The target, the ribonuclease P protein component from Sedimentisphaera: MDRAFFRNKHRIADNQRFREIIRNGRRECTSLVNVYAAPNGLEHSRLGVSVGKRFGKAFKRNRLKRLARESFRLNQNKLLVPCDVIILFSRRLSSPKADVMKIKQYQIGRCIEKAFDEFNTEFSRGK
The starting binder, a 73-residue minibinder: QNENDESKFTFEQMVDIEDEGVDIFEESGSASDFFSYIFSKLTSKSDIEFMHILLKKNSDEPELYYIVYLMLQ

Folding the sequences together gives this model.
């Protein structure tokens, strides 16, 4: 299992890079997540995830982070160009009506697939 | 000259500050209370500029975005 390898290699760790992607990258707003991306010039994509305190206590926030990381890992090969990707959760999920413990990985995965389809169109010169 | 060297918060901390500022605005209805909170937390131009971008792209709160934009003038 290459979990430790993927953890280090596939993480955005630089705050300036996070800010650059949010500022200049492409954004795709979906029902569950807002996904930002920019090409990175590497041989693989990288991920940043942030979940603010309004989404609840640590166990809820950690669950959301895990769902995003798993969905990225399962879908990252669908990006035609390696990108740095940032996943932020929709503020709708911080509503008292939302139940973050009912969110399933495949629901996040569908959002990410849709976002990646749009990123592929945007970063391709074939259009 | 000092924009990048004066960033004092990580990306995750900036998201937390955005969330709290928006909560203050939603609870009070006061853009002034939001402004006072943001200015009390963010002292560097780099952090204020990034908060402006976050409000535009992450929170979709045009009144708050506009207030931070004016702060940068």
């Amino acid at each position: 299992m290459d979990r430790a390898f993927f953890r280090n290699k596939h993480r955005i760790a630089d705050n300036q890079r996070f800010r650059e992607i949010i500022r200049n990258g492409r954004r795709e707003c979906t029902s569950l997540v807002n996904v930002y991306a920019a090409p990175n010039g590497l041989e693989h994509s990288r991920l940043g995830v942030s979940v603010g305190k309004r989404f609840g206590k640590a166990f809820k926030r950690n669950r959301l982070k895990r769902l995003a990381r798993e969905s990225f890992r399962l879908n990252q090969n669908k990006l035609l160009v390696p990108c740095d990707v940032i996943i932020l959760f929709s503020r709708r999920l911080s509503s008292p009506k939302a139940d973050v413990m009912k969110i399933k990985q495949y629901q996040i995965g569908r959002c990410i697939e849709k976002a990646f389809d749009e990123f592929n169109t945007e970063f391709s010169r074939g259009k | 000259q000092n924009e990048n060297d004066e960033s004092k918060f990580t990306f995750e901390q900036m998201v937390d500050i955005e969330d709290e500022g928006v909560d203050i605005f939603e609870e009070s209805g006061s853009a002034s209370d939001f402004f006072s909170y943001i200015f009390s937390k963010l002292t560097s131009k780099s952090d204020i500029e990034f908060m402006h971008i976050l409000l535009k792209k992450n929170s979709d709160e045009p009144e708050l975005y506009y207030i931070v934009y004016l702060m940068l003038q």

This protein is the partner of the RNA enzyme that trims precursor tRNAs. The binder sits against a target helix running from N15 to N24, the neighboring strands around R27, Y36, S50 and L88, and two outlying arginines, R54 and R91. The site is thus a greasy patch ringed by positive charge.

Two helices of the starting binder do most of the work. In helix 1, F11 packs among the target's F18, I22, S50, I86 and L88, while D19, D23 and E26 form salt bridges with the target's arginines. In helix 3, D47 pairs with the target's R19, F50 packs on R19 and I22, and K57 reaches toward I22, R23, R27 and Y36. The structures and the outcomes below all come from computation; nobody has yet tested any of them at the bench.

The starting binder is the first lead. Upon M14I/K57E, the complex with the target is predicted to form far less readily. M14, in helix 1, only grazes the target's R19. K57, near the end of helix 3, does more: its side chain hydrogen-bonds to the backbone of I22 and R23, and its own backbone bonds to R27 and Y36. The model gives no reliable placement for the new pair, so its contacts are unknown. Swapping a long positive side chain for a shorter negative one may cost the bonds to I22 and R23. The lead is unchanged.

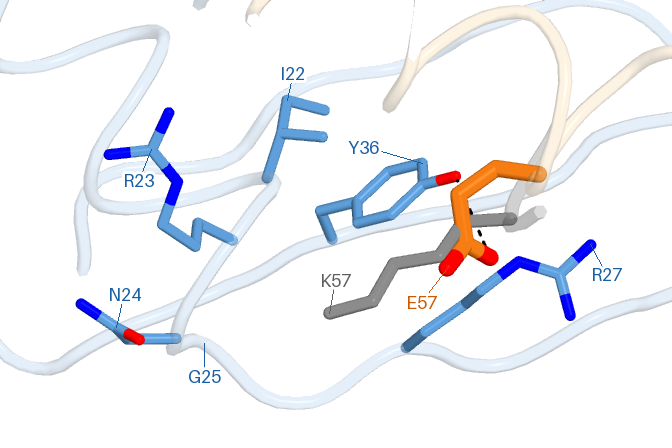
K57E in close-up, with the old side chain in gray, the new one in orange and the target's I22, R23, R27 and Y36 among the residues in blue. In every panel, a dashed line is a polar contact in that particular model; the text follows the consensus of the predictions, so the two can differ.

The next design, F9Y/K57L, seems to diminish affinity, and by a large margin in the prediction. F9 lies in the loop before helix 1 and touches R19 through its backbone, a contact that doesn't depend directly on the side chain. Leucine at 57 cannot hydrogen-bond through its side chain, which is a plausible part of the loss, though the two changes aren't separated. The current lead stands.

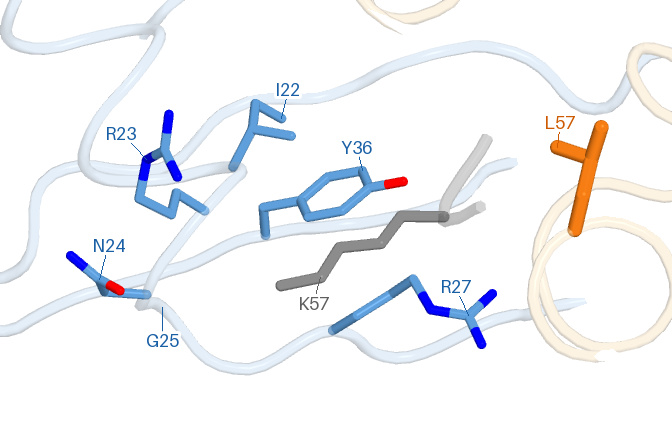
K57L laid onto the earlier design's pose, near the target's I22, R23, R27 and Y36.

S7P/K57R/N58L is worth a look, because it is predicted to impair binding to the target, plainly though not drastically. S7, in the loop, hydrogen-bonds to the target's R19, and proline has no side-chain group to do that. N58, beside K57 on helix 3, lightly touches N34, Y36, L88 and R91. Arginine keeps the positive charge at 57, so the fault may lie with either partner, and the design doesn't say which. None of the three is kept.

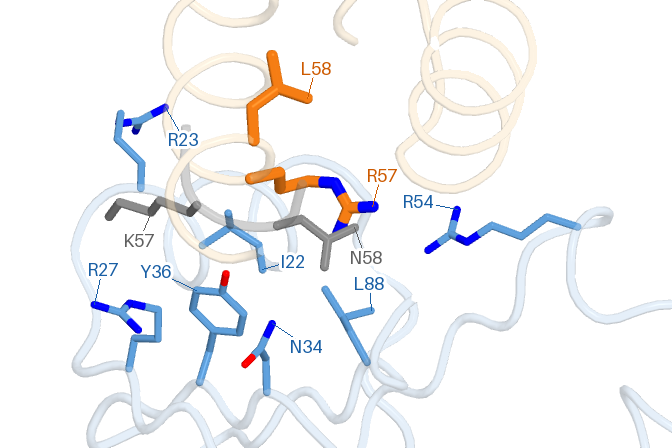
K57R and N58L beside the target's I22, R27, N34, Y36 and L88.

Under E26V/N58L, the predicted affinity of this binder moves sharply downward. E26, toward the end of helix 1, forms salt bridges with the target's R54 and R91. Valine has no charge to offer them, which probably hurts, although leucine at 58 is again present and could contribute. The starting binder remains the lead.

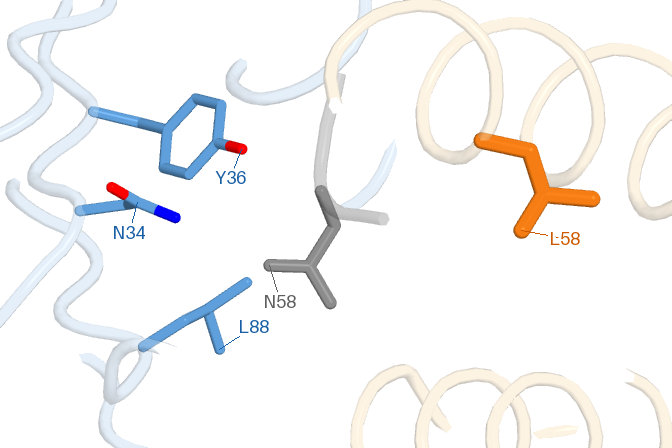
N58L laid onto the earlier design's pose, by the target's N34, Y36 and L88.

Judged against the current lead, D47T/I53K confers much diminished predicted binding to the target. D47, early in helix 3, pairs with R19, and I53, further along, packs on R23. Threonine gives up the negative charge, and lysine sets a positive charge near an arginine. Either could be at fault, and neither change is carried forward.

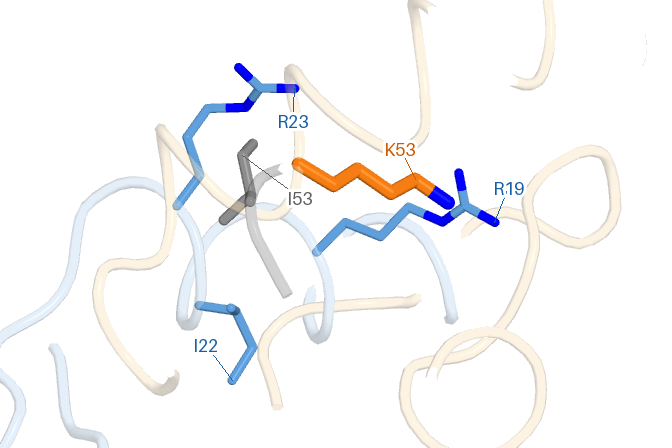
I53K laid onto the earlier design's pose, with the target's R19, I22 and R23.

The E12I/F50L change hurts binding badly, according to the model. E12, at the start of helix 1, only brushes V49 and S50. F50, in the middle of helix 3, packs on R19 and I22, and leucine offers a smaller, non-aromatic surface there. That may matter, but the new contacts can't be read and the pair was changed together. The lead holds.

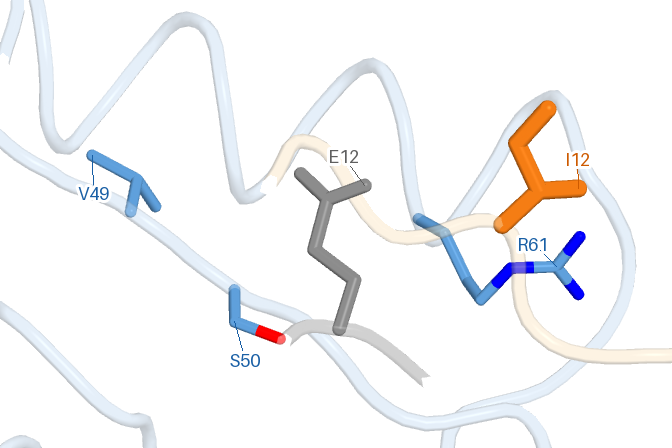
E12I laid onto the earlier design's pose, near the target's V49, S50 and R61.

Upon F11M/K57S, the complex with the target is expected to form far less readily. F11 is the binder's most buried-looking contact, packed among F18, I22, S50, I86 and L88, with its backbone bonded to N15. Methionine is greasy but not aromatic, and serine at 57 is too short to stand in for lysine. Both are reasonable suspects, and both are dropped.

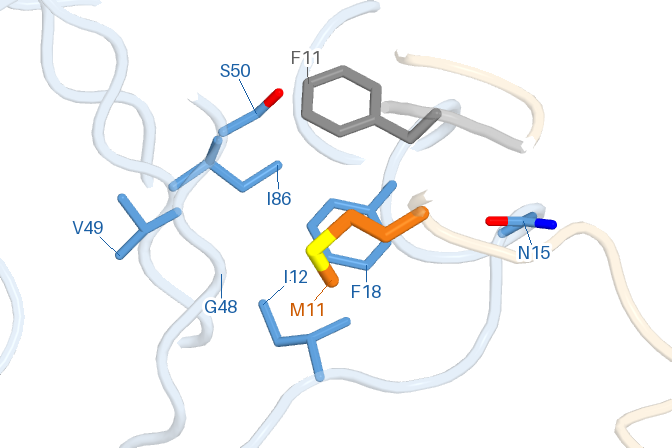
F11M laid onto the earlier design's pose, among the target's N15, F18, V49, S50 and I86.

S7D/F11L seems to diminish affinity, again by a large predicted margin. Aspartate at 7 places a negative charge near R19, which on charge alone ought to be tolerable. Leucine at 11 is smaller than phenylalanine and may fill the greasy pocket less well, but no dependable pose exists to check this. The lead is still the starting binder.

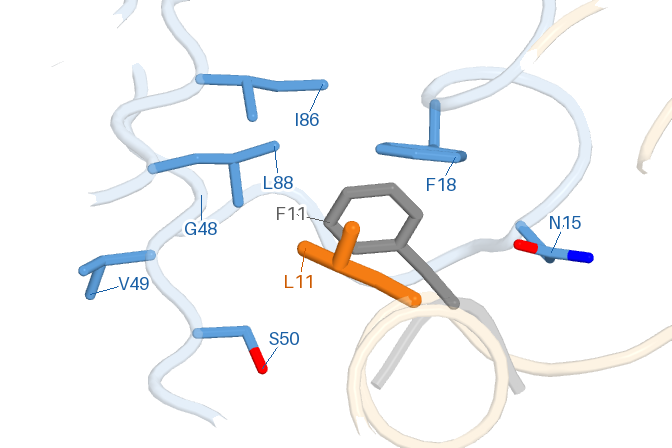
F11L beside the target's F18, S50, I86 and L88.

N4F/F9M/S59D is worth a look, because it greatly impairs predicted binding to the target. The known contacts don't explain why: N4 touches nothing steadily, F9 bonds to R19 only through its backbone, and S59, in the loop after helix 3, barely meets R91. All three changes are set aside.

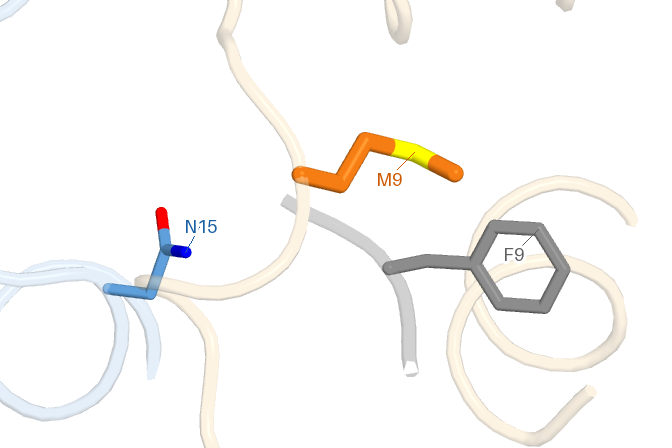
F9M laid onto the earlier design's pose, near the target's N15.

Under D19Q/K57R, the predicted affinity of this binder moves upward. Glutamine at 19, in helix 1, still packs on R54 but gives up the salt bridge to R91. Arginine at 57 hydrogen-bonds through its side chain to the backbone of I22 and G25, keeps its backbone bonds to R27 and Y36, and now packs on R27 as well as Y36. Arginine's larger polar head may account for the gain, though D19Q came with it. Both changes carry forward in the new lead, where D16's side chain bonds to the backbone of K53.

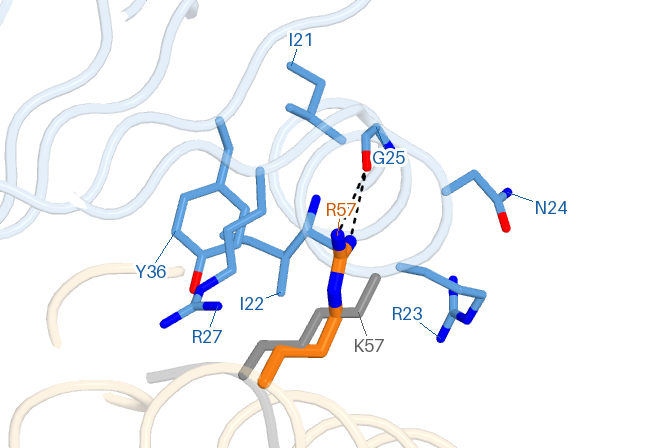
K57R among the target's I22, R23, G25, R27 and Y36.

Judged against the current lead, V15H/D47Y/E49Y confers much diminished predicted binding to the target. V15, in helix 1, packs on S50, D47 holds R19, and E49 lies near R23. The two tyrosines remove two negative charges facing arginines, a likely though unproven cause. The lead keeps V15, D47 and E49.

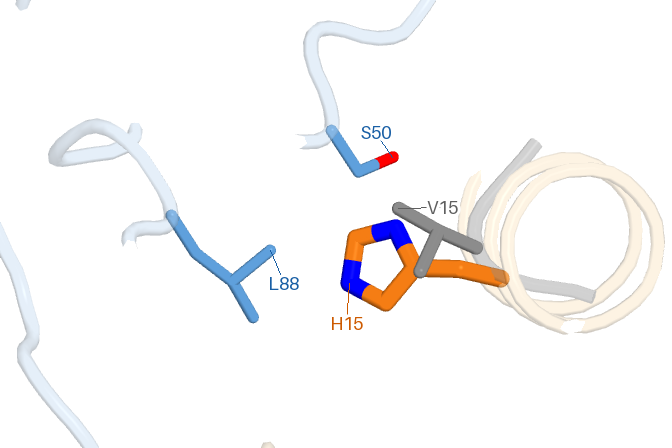
V15H laid onto the earlier design's pose, near the target's S50 and L88.

The F11L/D16N/Q19L change is predicted to hurt binding badly. F11 again leaves its greasy pocket, D16 is the residue bonded to the backbone of K53, and Q19 packs on R54. Asparagine could still hydrogen-bond, so the smaller leucine at 11 is the easier suspect, but leucine at 19 also strips away polarity. Nothing is kept.

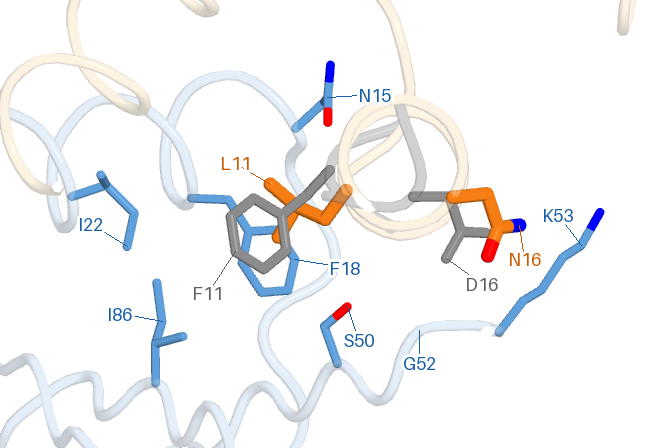
F11L and D16N laid onto the earlier design's pose, with the target's F18, I22, S50, K53 and I86.

Upon F50M/N58V, the complex with the target is predicted to form about as readily. Methionine at 50 still packs on R19 and I22. Valine at 58 gives up the hydrogen bond to N34 and the backbone bond to R91, and packs on L88 instead. New salt bridges appear from D60 to R27 and from E61 to R91, which may offset what is lost. With no gain, the lead stays as it was.

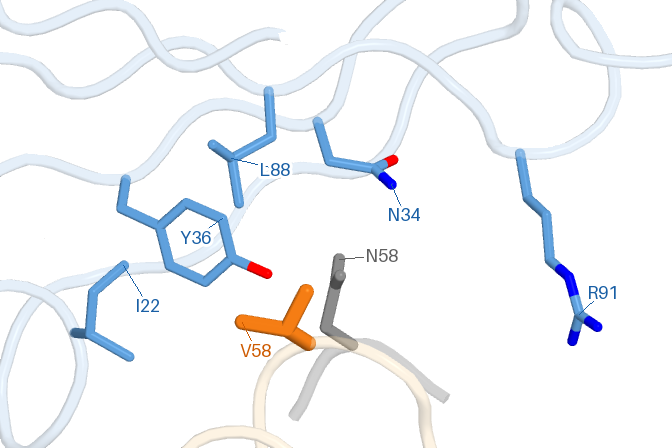
N58V beside the target's I22, N34, Y36, L88 and R91.

S7D/L54A seems to diminish affinity, by a plain margin in the prediction. D7 actually gains a salt bridge with R19. L54, in helix 3, only skims I22, and alanine loses even that, while I53 slips off I22 and R57 drops its backbone bond to Y36. The contacts don't settle which change is responsible, but the added salt bridge clearly isn't enough. Neither is adopted.

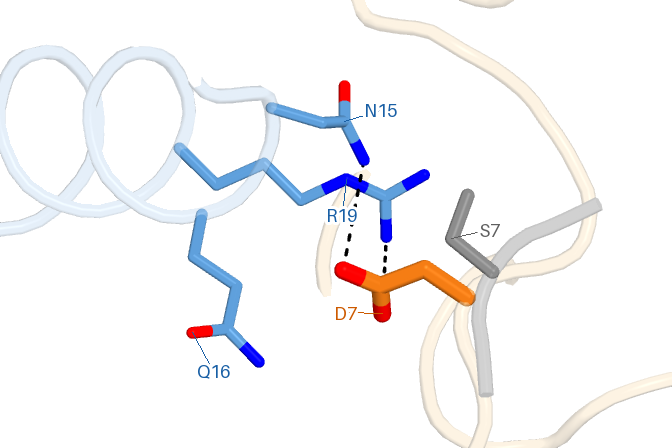
S7D next to the target's N15, Q16 and R19.

F9H/N58E is worth a look, because it improves predicted binding to the target. The backbone at 9 bonds to N15 and now R19 too. E58 forms a salt bridge with R27, hydrogen-bonds to N34 and Y36, and packs on Y36 and L88, where N58 had bonded only to N34 and, through its backbone, R91. A negative charge near R27 is a sensible reason, though F9H may share the credit. Both join the lead.

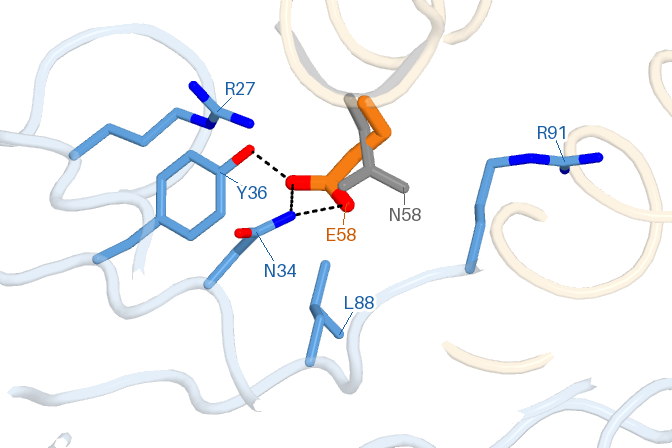
N58E among the target's R27, N34, Y36, L88 and R91.

Under D16Q/D47Y, the predicted affinity of this binder moves sharply downward. D16 bonds to the backbone of K53, and D47 is the partner of R19. Glutamine is still polar but longer, while tyrosine gives up the charge that R19 meets, so D47Y looks the likelier cause. The lead keeps both aspartates.

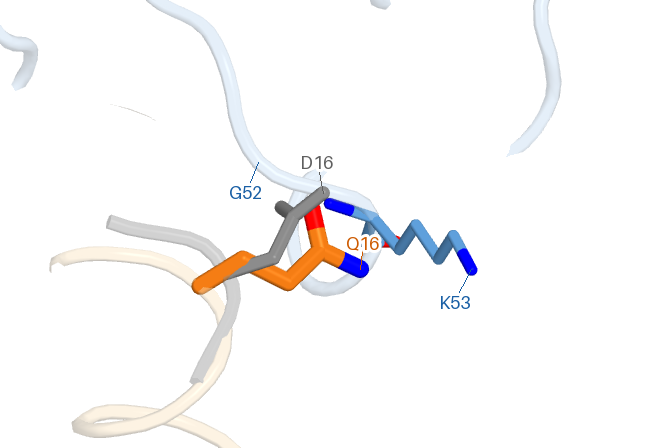
D16Q laid onto the earlier design's pose, near the target's G52 and K53.

Judged against the current lead, D23H/D47S confers much diminished predicted binding to the target. D23, in helix 1, has salt bridges with both R54 and R91, and D47 has one with R19. Histidine and serine carry no negative charge, so the arginines probably lose their partners. The two aspartates stay.

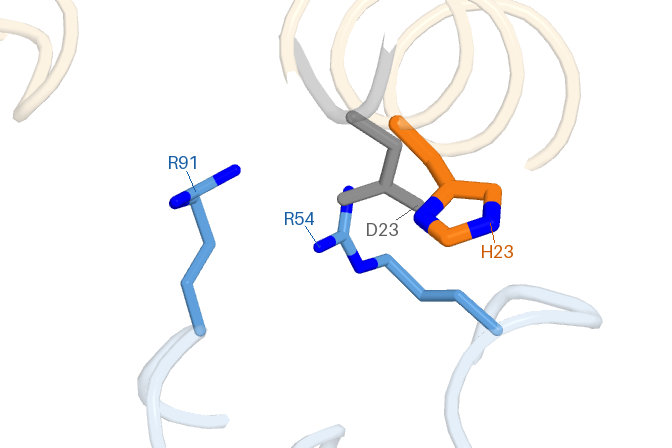
D23H beside the target's R54 and R91.

The D16N/E58V/D60E change helps binding in the prediction. N16 keeps the bond to the backbone of K53. V58 drops the salt bridge to R27 and the hydrogen bonds, and packs on I22, Y36 and L88. E60, in the loop after helix 3, gains bonds to N34 and the backbone of R91, where D60 touched nothing. The longer acid may take over some of the polar work, leaving 58 free to be greasy, but the three changes can't be ranked. All three enter the lead.

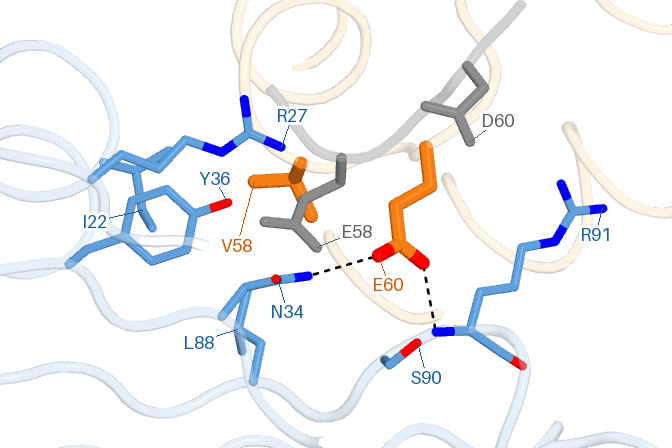
E58V and D60E near the target's I22, R27, N34, Y36, L88 and R91.

Upon I48L/V58E, the complex with the target is predicted to form less readily, by a plain margin. L48, like I48, has no steady contact. E58 recovers its salt bridge with R27 and its bonds to N34 and Y36 but loses its packing on I22, and I53 also comes off I22. Lost greasy contact may outweigh the regained charge here, although I48L isn't excluded. The lead stands.

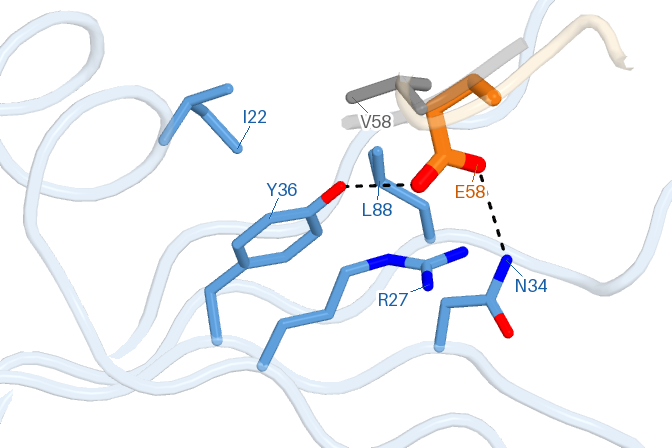
V58E with the target's I22, R27, N34, Y36 and L88.

The lead at the close is therefore the overall best, carrying F9H/D16N/D19Q/K57R/N58V/D60E, and it is predicted to bind far better than the starting binder: QNENDESKHTFEQMVNIEQEGVDIFEESGSASDFFSYIFSKLTSKSDIEFMHILLKRVSEEPELYYIVYLMLQ

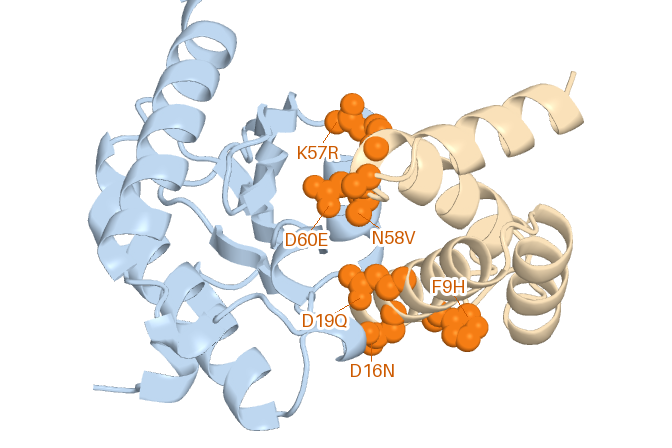
The whole final complex, with the target in pale blue, the binder in pale orange and the side chains that differ from the start as orange spheres.

What does this target want from a binder? The predictions favor an aromatic side chain at 11, set among F18, I22, S50, I86 and L88; leucine and methionine there appeared only in designs that fell badly, always with other changes. They favor negative charge facing the arginines: D47 for R19, D23 for R54 and R91, and E26 for R91. Every replacement tried at these three positions came in a much weaker design, though never alone. Charge isn't needed everywhere, since the best design has glutamine at 19 and asparagine at 16.

At 57 they favor a long, positive side chain that can reach the backbone of I22 and G25. Arginine is in the best design, while glutamate, leucine and serine appeared only in poor ones. Position 58 depends on its surroundings: glutamate came with a gain beside D60, and valine with a further gain beside E60. At 50, a greasy side chain resting on R19 and I22 seems to be enough, with methionine roughly holding level and leucine unresolved.

What to avoid, as far as the predictions go, is trading the acids at 23, 26 or 47 for neutral residues, shrinking F11, or putting a positive charge at 53 near R23. An extra salt bridge is no guarantee either, as S7D and V58E both show.